The target is a transcriptional activator ligand binding domain protein from Jonesia, possibly just one domain of it.

Target sequence: MSFRVGNAFSDPRVTMRQPQPVVLIRGTLNPAHVSAFYATAFPELASWLNLNRIPVSGPPVTLSHIASSTMMEVAAAYPVTVKVPTTQRITMGTLPGGPVASLIVQGSHEYLADGYDHLRAWLGENGYGPGPVSWASYIRLPDEHGDQRACVTELSWPIA

Starting minibinder sequence: MSKSDFAVLGILYGLEKYLEKLDDDEKRKKFDEVIKKHSKELEKVESPEELKKVFKKIIKEAE

Folding the sequences together gives this model.
């Protein structure tokens, strides 16, 4: 995998994925409220998993679908390999299997929007239609000093 | 979009660091109680600075 000078993300690729079970909290909300949603959802999920002693099987995930200028469907999620007890807010779901386009963003998260734009453009150039839902997997977070250069995030978009 | 991504990173980083400290069931229950107690305060956060303040309070209270 190589990065171009001036870019913080890998070349896109398509892989065949297996479906991945997740435990999640969904929200349907105005985009201005997304930060507040994640601020409550991720701690609630993490606490629930800890209380039930359920290990995660991969990095935390955010899912998103923009329905309009005033409405987004979002989810905070953790991948799991076992069933998690559910509540009204905490449910099980699945990251779709099949062909998924993805790329890696390395370094500062200021590049995530650029990464999504690049992935979308690449899909169009290669004759793929992007699915309505995409997700980010937060593979590596900043180090203990807050240095974002070590961050690794995978952006994924199922294709039709 | 970048505001939303920045908030998620701050939340996940704080969670990861704190969850490493929870090594018994009493600490896990305490964390759950403190998160629920501050749920409405978290819903009202309008900036990254406010988010940092609320999480700092949560972590200190859960200790």
């Amino acid at each position: 995998m190589s990065f171009r000078v001036g870019n913080a993300f890998s070349d896109p690729r398509v892989t065949m994925r297996q479906p991945q079970p997740v435990v999640l909290i969904r929200g349907t909300l105005n985009p201005a409220h997304v930060s507040a949603f994640y601020a409550t959802a991720f701690p609630e999920l993490a606490s629930w998993l800890n209380l039930n002693r359920i290990p995660v099987s991969g990095p935390p995930v955010t899912l998103s679908h923009i329905a309009s200028s005033t409405m987004m469907e979002v989810a905070a999620a953790y991948p799991v390999t076992v069933k998690v007890p559910t509540t009204q807010r905490i449910t099980m779901g699945t990251l779709p299997g099949g062909p998924v386009a993805s790329l890696i963003v390395q370094g500062s998260h200021e590049y995530l929007a650029d990464g999504y734009d690049h992935l979308r453009a690449w899909l169009g150039e290669n004759g793929y239609g992007p699915g309505p839902v995409s997700w980010a997997s937060y593979i590596r977070l900043p180090d203990e000093h807050g240095d974002q250069r070590a961050c690794v995030t995978e952006l994924s978009w199922p294709i039709a | 979009m970048s505001k939303s991504d920045f908030a998620v990173l701050g939340i996940l980083y704080g969670l990861e660091k704190y969850l490493e400290k929870l090594d018994d069931d009493e600490k896990r229950k305490k964390f759950d109680e403190v998160i629920k107690k501050h749920s409405k305060e978290l819903e009202k956060v309008e900036s990254p600075e406010e988010l940092k303040k609320v999480f700092k309070k949560i972590i200190k209270e859960a200790e």

All structures and binding effects described here are computed predictions, and none has been measured.

## Step 1: L12K

What is the predicted binding outcome of L12K? A reduction, so the starting design remains the baseline. The binder's L12 in helix 1 rests against the target's F42, P60, Y138 and L141, whereas the lysine variant cannot be placed reliably. This largely nonpolar patch probably offers too little compensation for burying a charge.

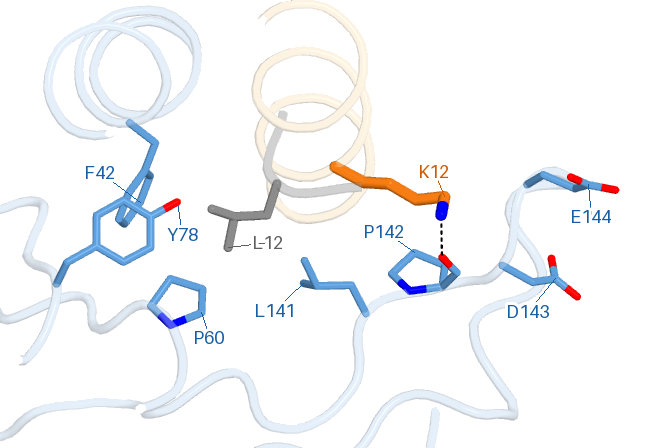
L12K near the target's F42, P60 and L141, with the old side chain gray, the new one orange and target residues blue. Only one of the repeated predictions is pictured each time, with dashes for its possible hydrogen bonds; the text follows the consensus of the predictions, so the two can differ.

## Step 2: K29P

Would ordering K29P be expected to give me a better binder than I have now? No, a worse one. The binder's K29 only grazes the target's L51, yet with proline the model finds no dependable binding position. Proline lacks the backbone NH that a helix uses for hydrogen bonding, so distortion of helix 2 is a likelier cause than the lost contact.

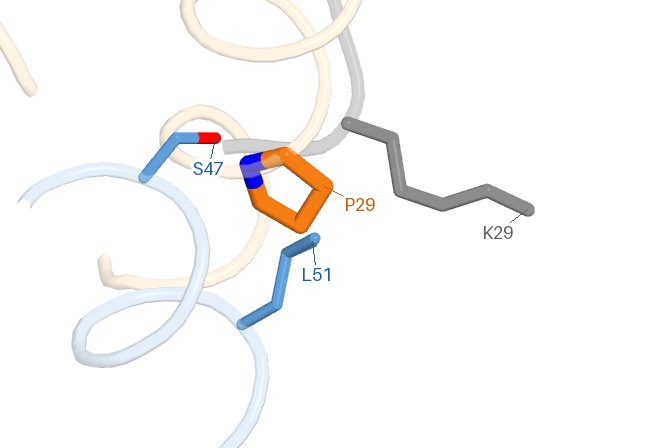
K29P, laid onto the baseline's pose, beside the target's S47 and L51.

## Step 3: L9F and F31K

Is the L9F, F31K variant predicted to be the better binder here? No, it is predicted to be worse. In the baseline, L9 lies against the target's H109 and Y138, and F31 against its S47. The variant's placement is uncertain. A larger ring may crowd the first site, or a charge may suit the second poorly, but the paired replacements cannot be judged separately.

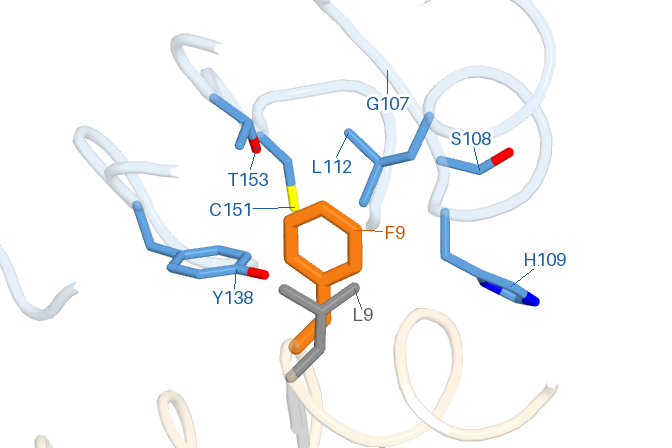
L9F near the target's H109, L112 and Y138.

## Step 4: D32H

What does the model predict for binding with D32H? A large improvement, and this variant becomes the baseline. In helix 2, D32 hydrogen bonds to the target's S47 and touches S47 and L51. Histidine keeps all of that and adds the target's E44 and W48. Its ring probably covers more of this target helix while still supplying a polar partner for the serine. Removing a negative charge near E44 may also help.

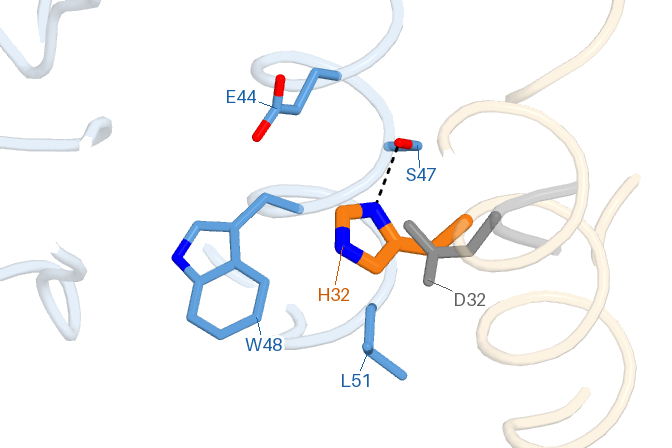
D32H among the target's E44, S47, W48 and L51.

## Step 5: L9I and H32L

Should I expect a better binder if I order L9I with H32L? No, a far worse one. Isoleucine at position 9 keeps the target's H109 and P142 and trades Q148 for Y138. Leucine at 32 retains only the target's E44, losing W48, L51 and the hydrogen bond to S47. The binder's F31 also leaves S47, although Y13 gains a hydrogen bond to the backbone of the target's D143. The losses around position 32 look like the main cause, but L9I may contribute.

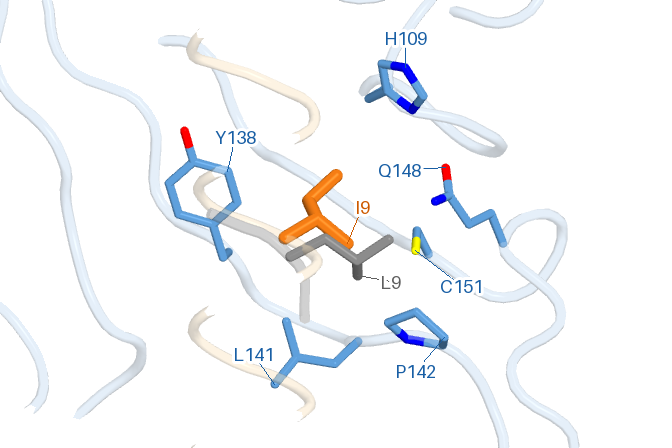
L9I near the target's H109, Y138, P142 and Q148.

## Step 6: D5H

Is the D5H variant predicted to bind better? No, it is predicted to be far worse. The binder's D5 only brushes the target's V34, S35 and Y38, and the histidine variant has no trustworthy placement. Such faint contacts do not explain the size of the drop, though a rigid ring may be hard to accommodate here.

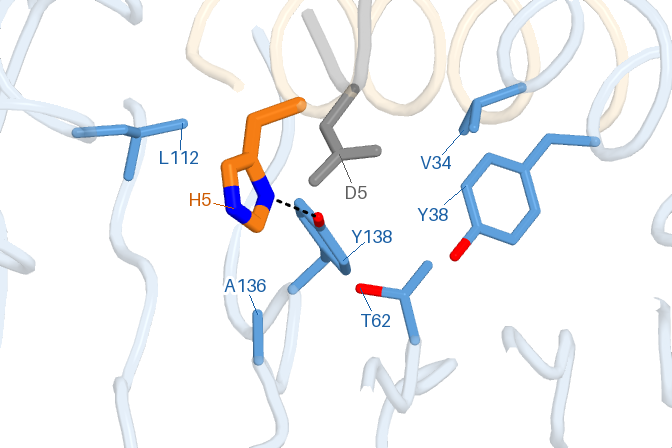
D5H near the target's V34, Y38, L112 and Y138.

## Step 7: F6Y and E16R

What is the expected binding outcome of F6Y with E16R? No meaningful shift, so neither is kept. Tyrosine at position 6 leans on the target's H109, as phenylalanine does. E16 scarcely reaches the target's L141, while arginine settles against it and hydrogen bonds to the backbone of P142. The price of fixing a long, flexible side chain in place may offset those gains.

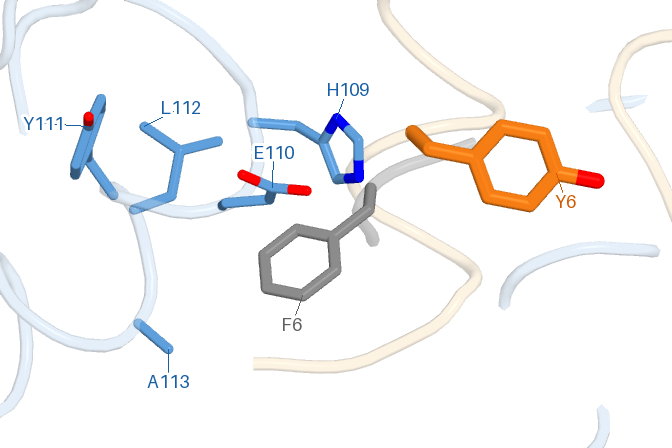
F6Y beside the target's H109, E110 and L112.

## Step 8: D5S

Would ordering D5S give me a binder predicted to beat the baseline? No, an equivalent one, and the baseline stands. Serine keeps the faint contacts that D5 makes with the target's V34 and S35 and drops the one with Y38. The negative charge seems dispensable, which suggests that the trouble in step 6 comes from adding histidine rather than losing aspartate.

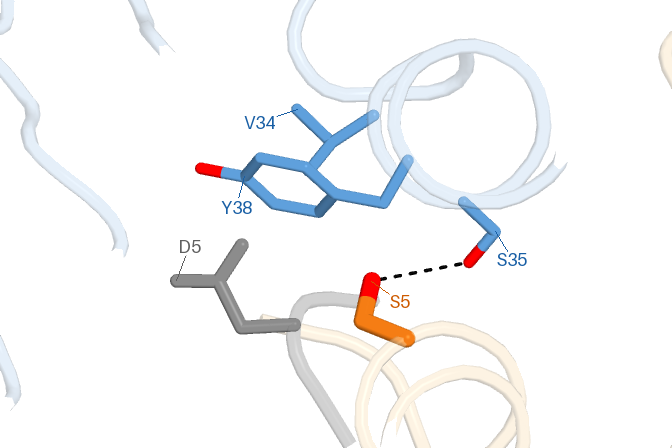
D5S near the target's V34, S35 and Y38.

## Step 9: L42A and F55Y

Is the L42A, F55Y variant predicted to be the better binder? No, it is predicted to be far worse. The binder's L42 rests on the target's T40, while alanine only skims T40 and A36. Tyrosine at 55 keeps the phenylalanine's contact with the target's P43 and adds packing and a hydrogen bond to the backbone of A39, a residue the binder's L51 now also touches. Lost nonpolar bulk at 42, or the cost of burying a hydroxyl at 55, could outweigh these additions.

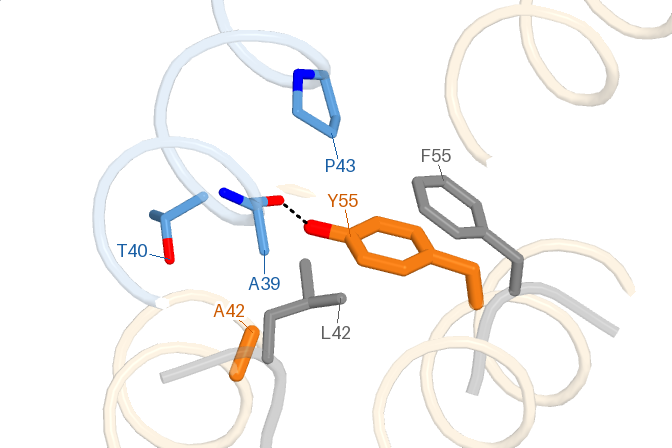
L42A and F55Y beside the target's A39, T40 and P43.

## Step 10: I35T

What is the computed effect of I35T on binding? A reduction. The binder's I35 covers the target's P43 and E44, but threonine reaches only P43. Both side chains branch close to the backbone, but threonine is smaller and carries a hydroxyl. That polar group probably makes a poor match for the proline ring and the hydrocarbon part of the glutamate.

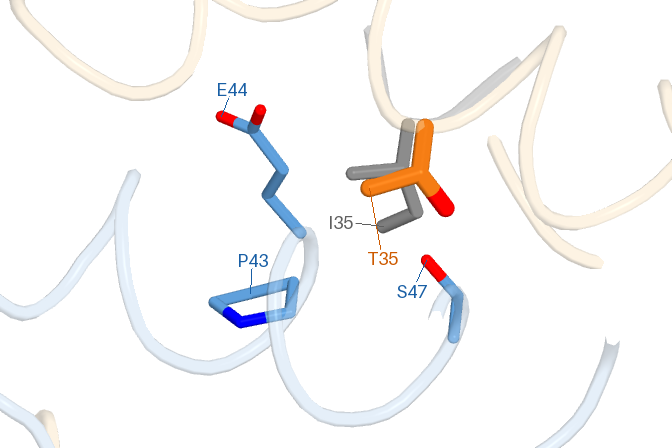
I35T near the target's P43, E44 and S47.

## Step 11: L19V and E43D

Would ordering L19V with E43D be expected to give me a better binder? No, a far worse one. In the baseline, L19 meets the target's A46 and N50, and E43 meets its T40. The model cannot settle on a placement for the variant. Both replacements shorten the side chain and favor a helix less, so either could cost reach or stability.

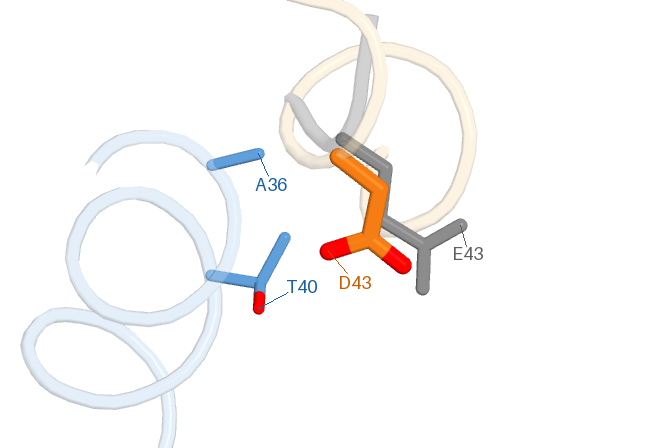
E43D, laid onto the baseline's pose, near the target's A36 and T40.

## Step 12: L15R and L19Q

Is the L15R, L19Q variant predicted to come out ahead? No, it is predicted to be far worse. Position 15 moves from the target's P43 to A46, V56 and Y78, while position 19 keeps N50 and exchanges A46 for S47. The binder shifts on the target. Despite some new contacts early in helix 1, its V8, L9 and L12 lose the target's Y38, H109 and F42, respectively. Putting polar side chains in place of both leucines seems to unseat the helix.

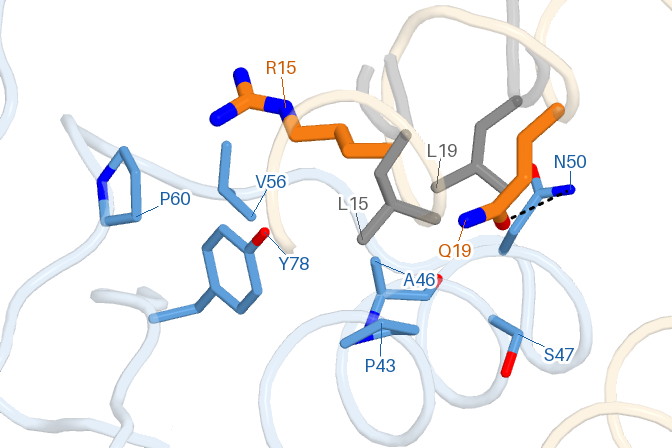
L15R and L19Q near the target's P43, A46, N50 and Y78.

## Step 13: L19F and R28E

What is the predicted binding outcome of L19F with R28E? A large reduction. The binder's L19 contacts the target's A46 and N50, and its R28 lies along the target's N50, L51 and R53. Glutamate would remove the close approach of two positive charges, yet the variant has no reliable placement. Arginine's packing may matter more than the repulsion, or phenylalanine may be too bulky at 19.

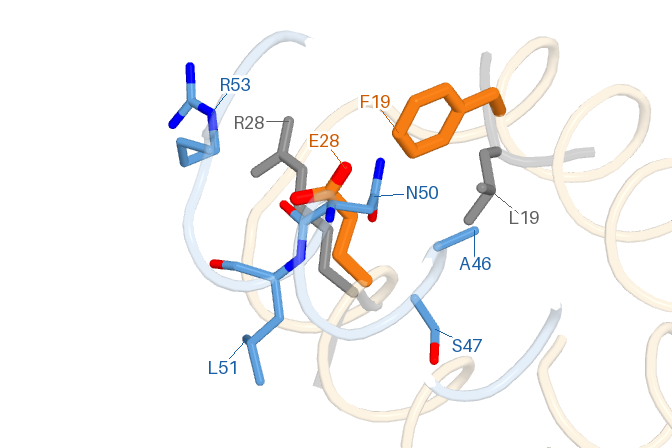
L19F and R28E, laid onto the baseline's pose, near the target's A46, N50, L51 and R53.

## Step 14: V8P and S39R

If I order V8P with S39R, is a better binder expected? Yes, and both replacements join D32H in the baseline. V8 contacts the target's Y38, F42 and Y138, whereas proline sits against S35, Y38 and A39. S39 hardly touches the target's T40, but arginine packs against T40 and R89 and forms a salt bridge with E44. The binder's E43 also gains a backbone hydrogen bond to T40, and its L51 meets the target's A39. The salt bridge plausibly helps despite the like charge of R89, though neither replacement can take the credit alone.

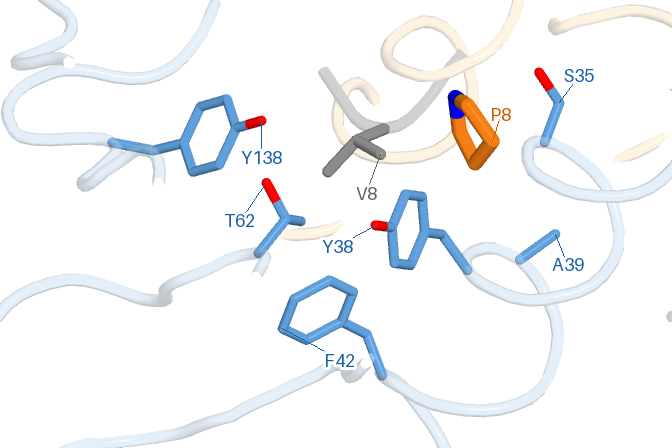
V8P near the target's S35, Y38, A39 and F42.

## Step 15: G10T

Is the G10T variant predicted to be the better binder here? No, it is predicted to be comparable and is not kept. Glycine grazes the target's P142, and threonine adds only a light touch on Q148, while the binder's E43 loses its backbone hydrogen bond to T40. Position 10 appears to have room for a small side chain but little for it to grip.

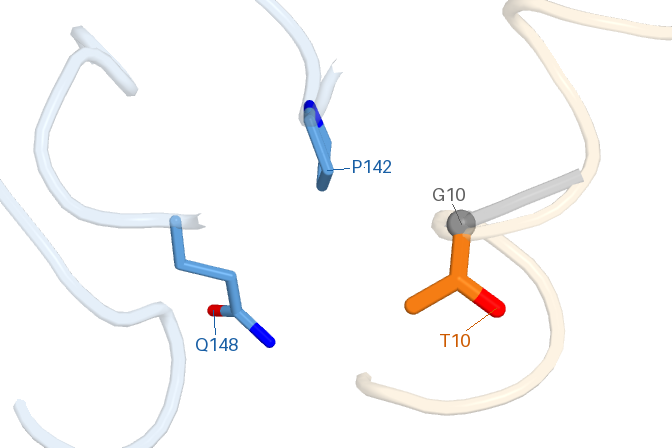
G10T near the target's P142 and Q148.

## Step 16: L9E and L22V

What binding outcome is expected from L9E with L22V? A large reduction. L9 contacts the target's F42, H109 and Y138. Glutamate gives up F42, adds C151 and hydrogen bonds to the backbone of H109. Position 22 only brushes the target's N50 with either side chain. The binder's P8 trades the target's S35 and A39 for T62 and Y138, and L19 loses A46. A charge probably sits poorly beside the aromatic rings, although L22V could also disturb the binder's fold.

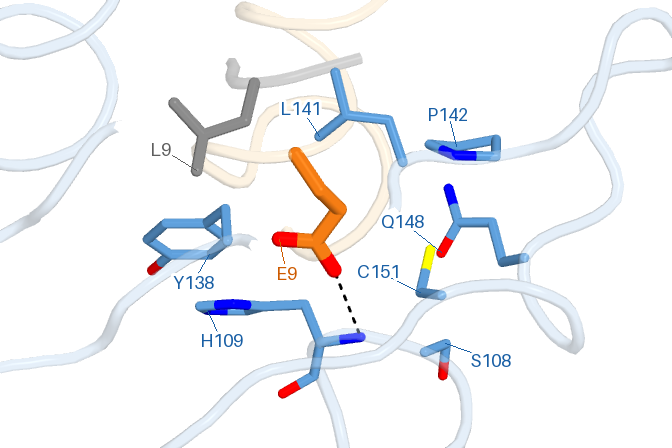
L9E near the target's H109, Y138 and C151.

## Step 17: F6L and L9E

Would ordering F6L with L9E give me a better binder, by prediction? No, a worse one. Position 6 keeps a faint contact with the target's S35 and loses another with H109. Glutamate at 9 hydrogen bonds to the target's H109 and touches P142, but leaves F42 and Y138. The binder's P8 again slips off S35 and A39. Two losses that share L9E suggest that a hydrogen bond does not make up for leucine's packing, though L9E is never tested alone.

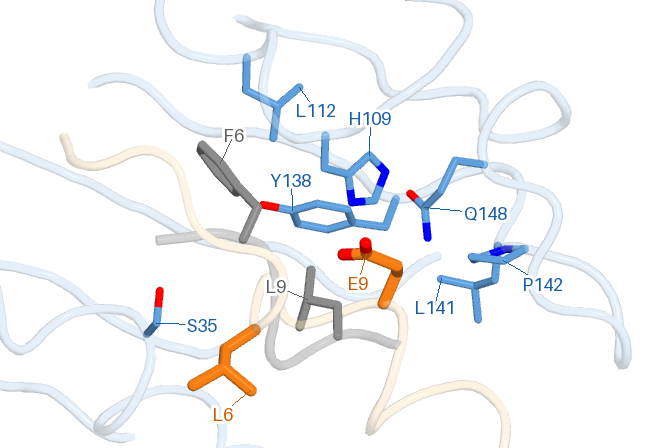
F6L and L9E near the target's S35, H109, Y138 and P142.

## Step 18: L12F and F31L

Is the L12F, F31L variant predicted to bind better? No, it is predicted to be worse. L12 touches the target's F42, P60 and L141, but phenylalanine keeps only L141. Leucine at 31 loses the contact with the target's S47 and holds no other steadily. The binder shifts, with its P8 moving toward the target's F42 and Y138 and its L9 leaving F42. The ring may be too large at 12 and the leucine too short at 31, but their effects cannot be separated.

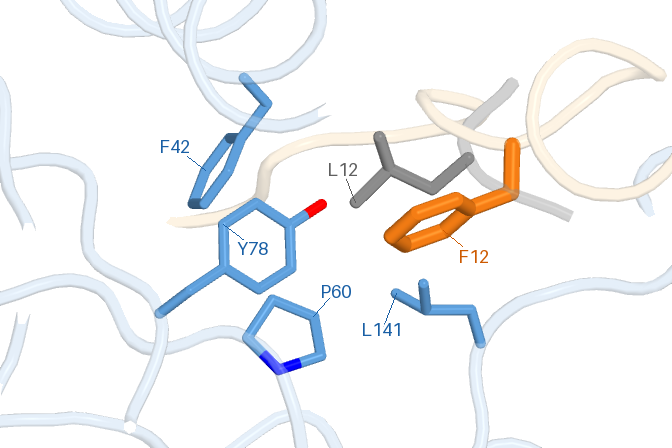
L12F near the target's F42, P60, Y78 and L141.

## Step 19: D5E and I35V

What is the predicted binding outcome of D5E with I35V? No meaningful shift, and the baseline stays. Neither acid at position 5 holds a steady contact with the target. Valine at 35 keeps the target's P43 and E44, as isoleucine does. Since valine is close to threonine in size, the loss in step 10 probably reflects polarity more than length.

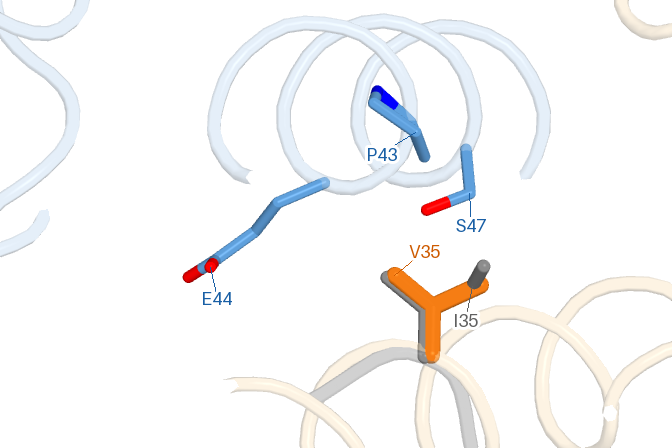
I35V near the target's P43, E44 and S47.

## What this target wants

The best design comes from step 14 and carries V8P, D32H and S39R. It is predicted to bind far better than the starting design, with a confidently modelled interface.

Final sequence: MSKSDFAPLGILYGLEKYLEKLDDDEKRKKFHEVIKKHRKELEKVESPEELKKVFKKIIKEAE

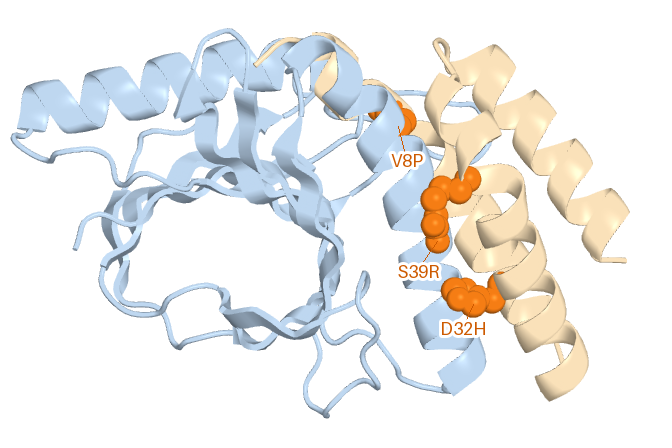
The whole final complex, with the target pale blue, the binder pale orange and the side chains that differ from the start as orange spheres.

On helix 1, the predictions favor leucines at 9 and 12 against the target's patch of F42, P60, H109, Y138 and L141, and at 15 and 19 along its helix from P43 to N50. Variants with charged, larger or shorter side chains at these positions all fare worse, although only L12K is tested alone.

On helix 2, the clearest preference is histidine at 32, which spans the target's E44, W48 and L51 while hydrogen bonding to S47. Position 35 favors a nonpolar side chain, isoleucine or valine, over the target's P43 and E44. Arginine at 39, paired with the target's E44, is favored together with proline at 8. The binder's R28, F31, L42, E43 and F55 are best retained, on evidence from paired replacements.

The predictions show little response to the changes tried at 6 with 16, or at 10, and they tolerate serine or glutamate at 5. They argue against histidine at 5, proline at 29, threonine at 35, and giving up nonpolar packing for an extra hydrogen bond.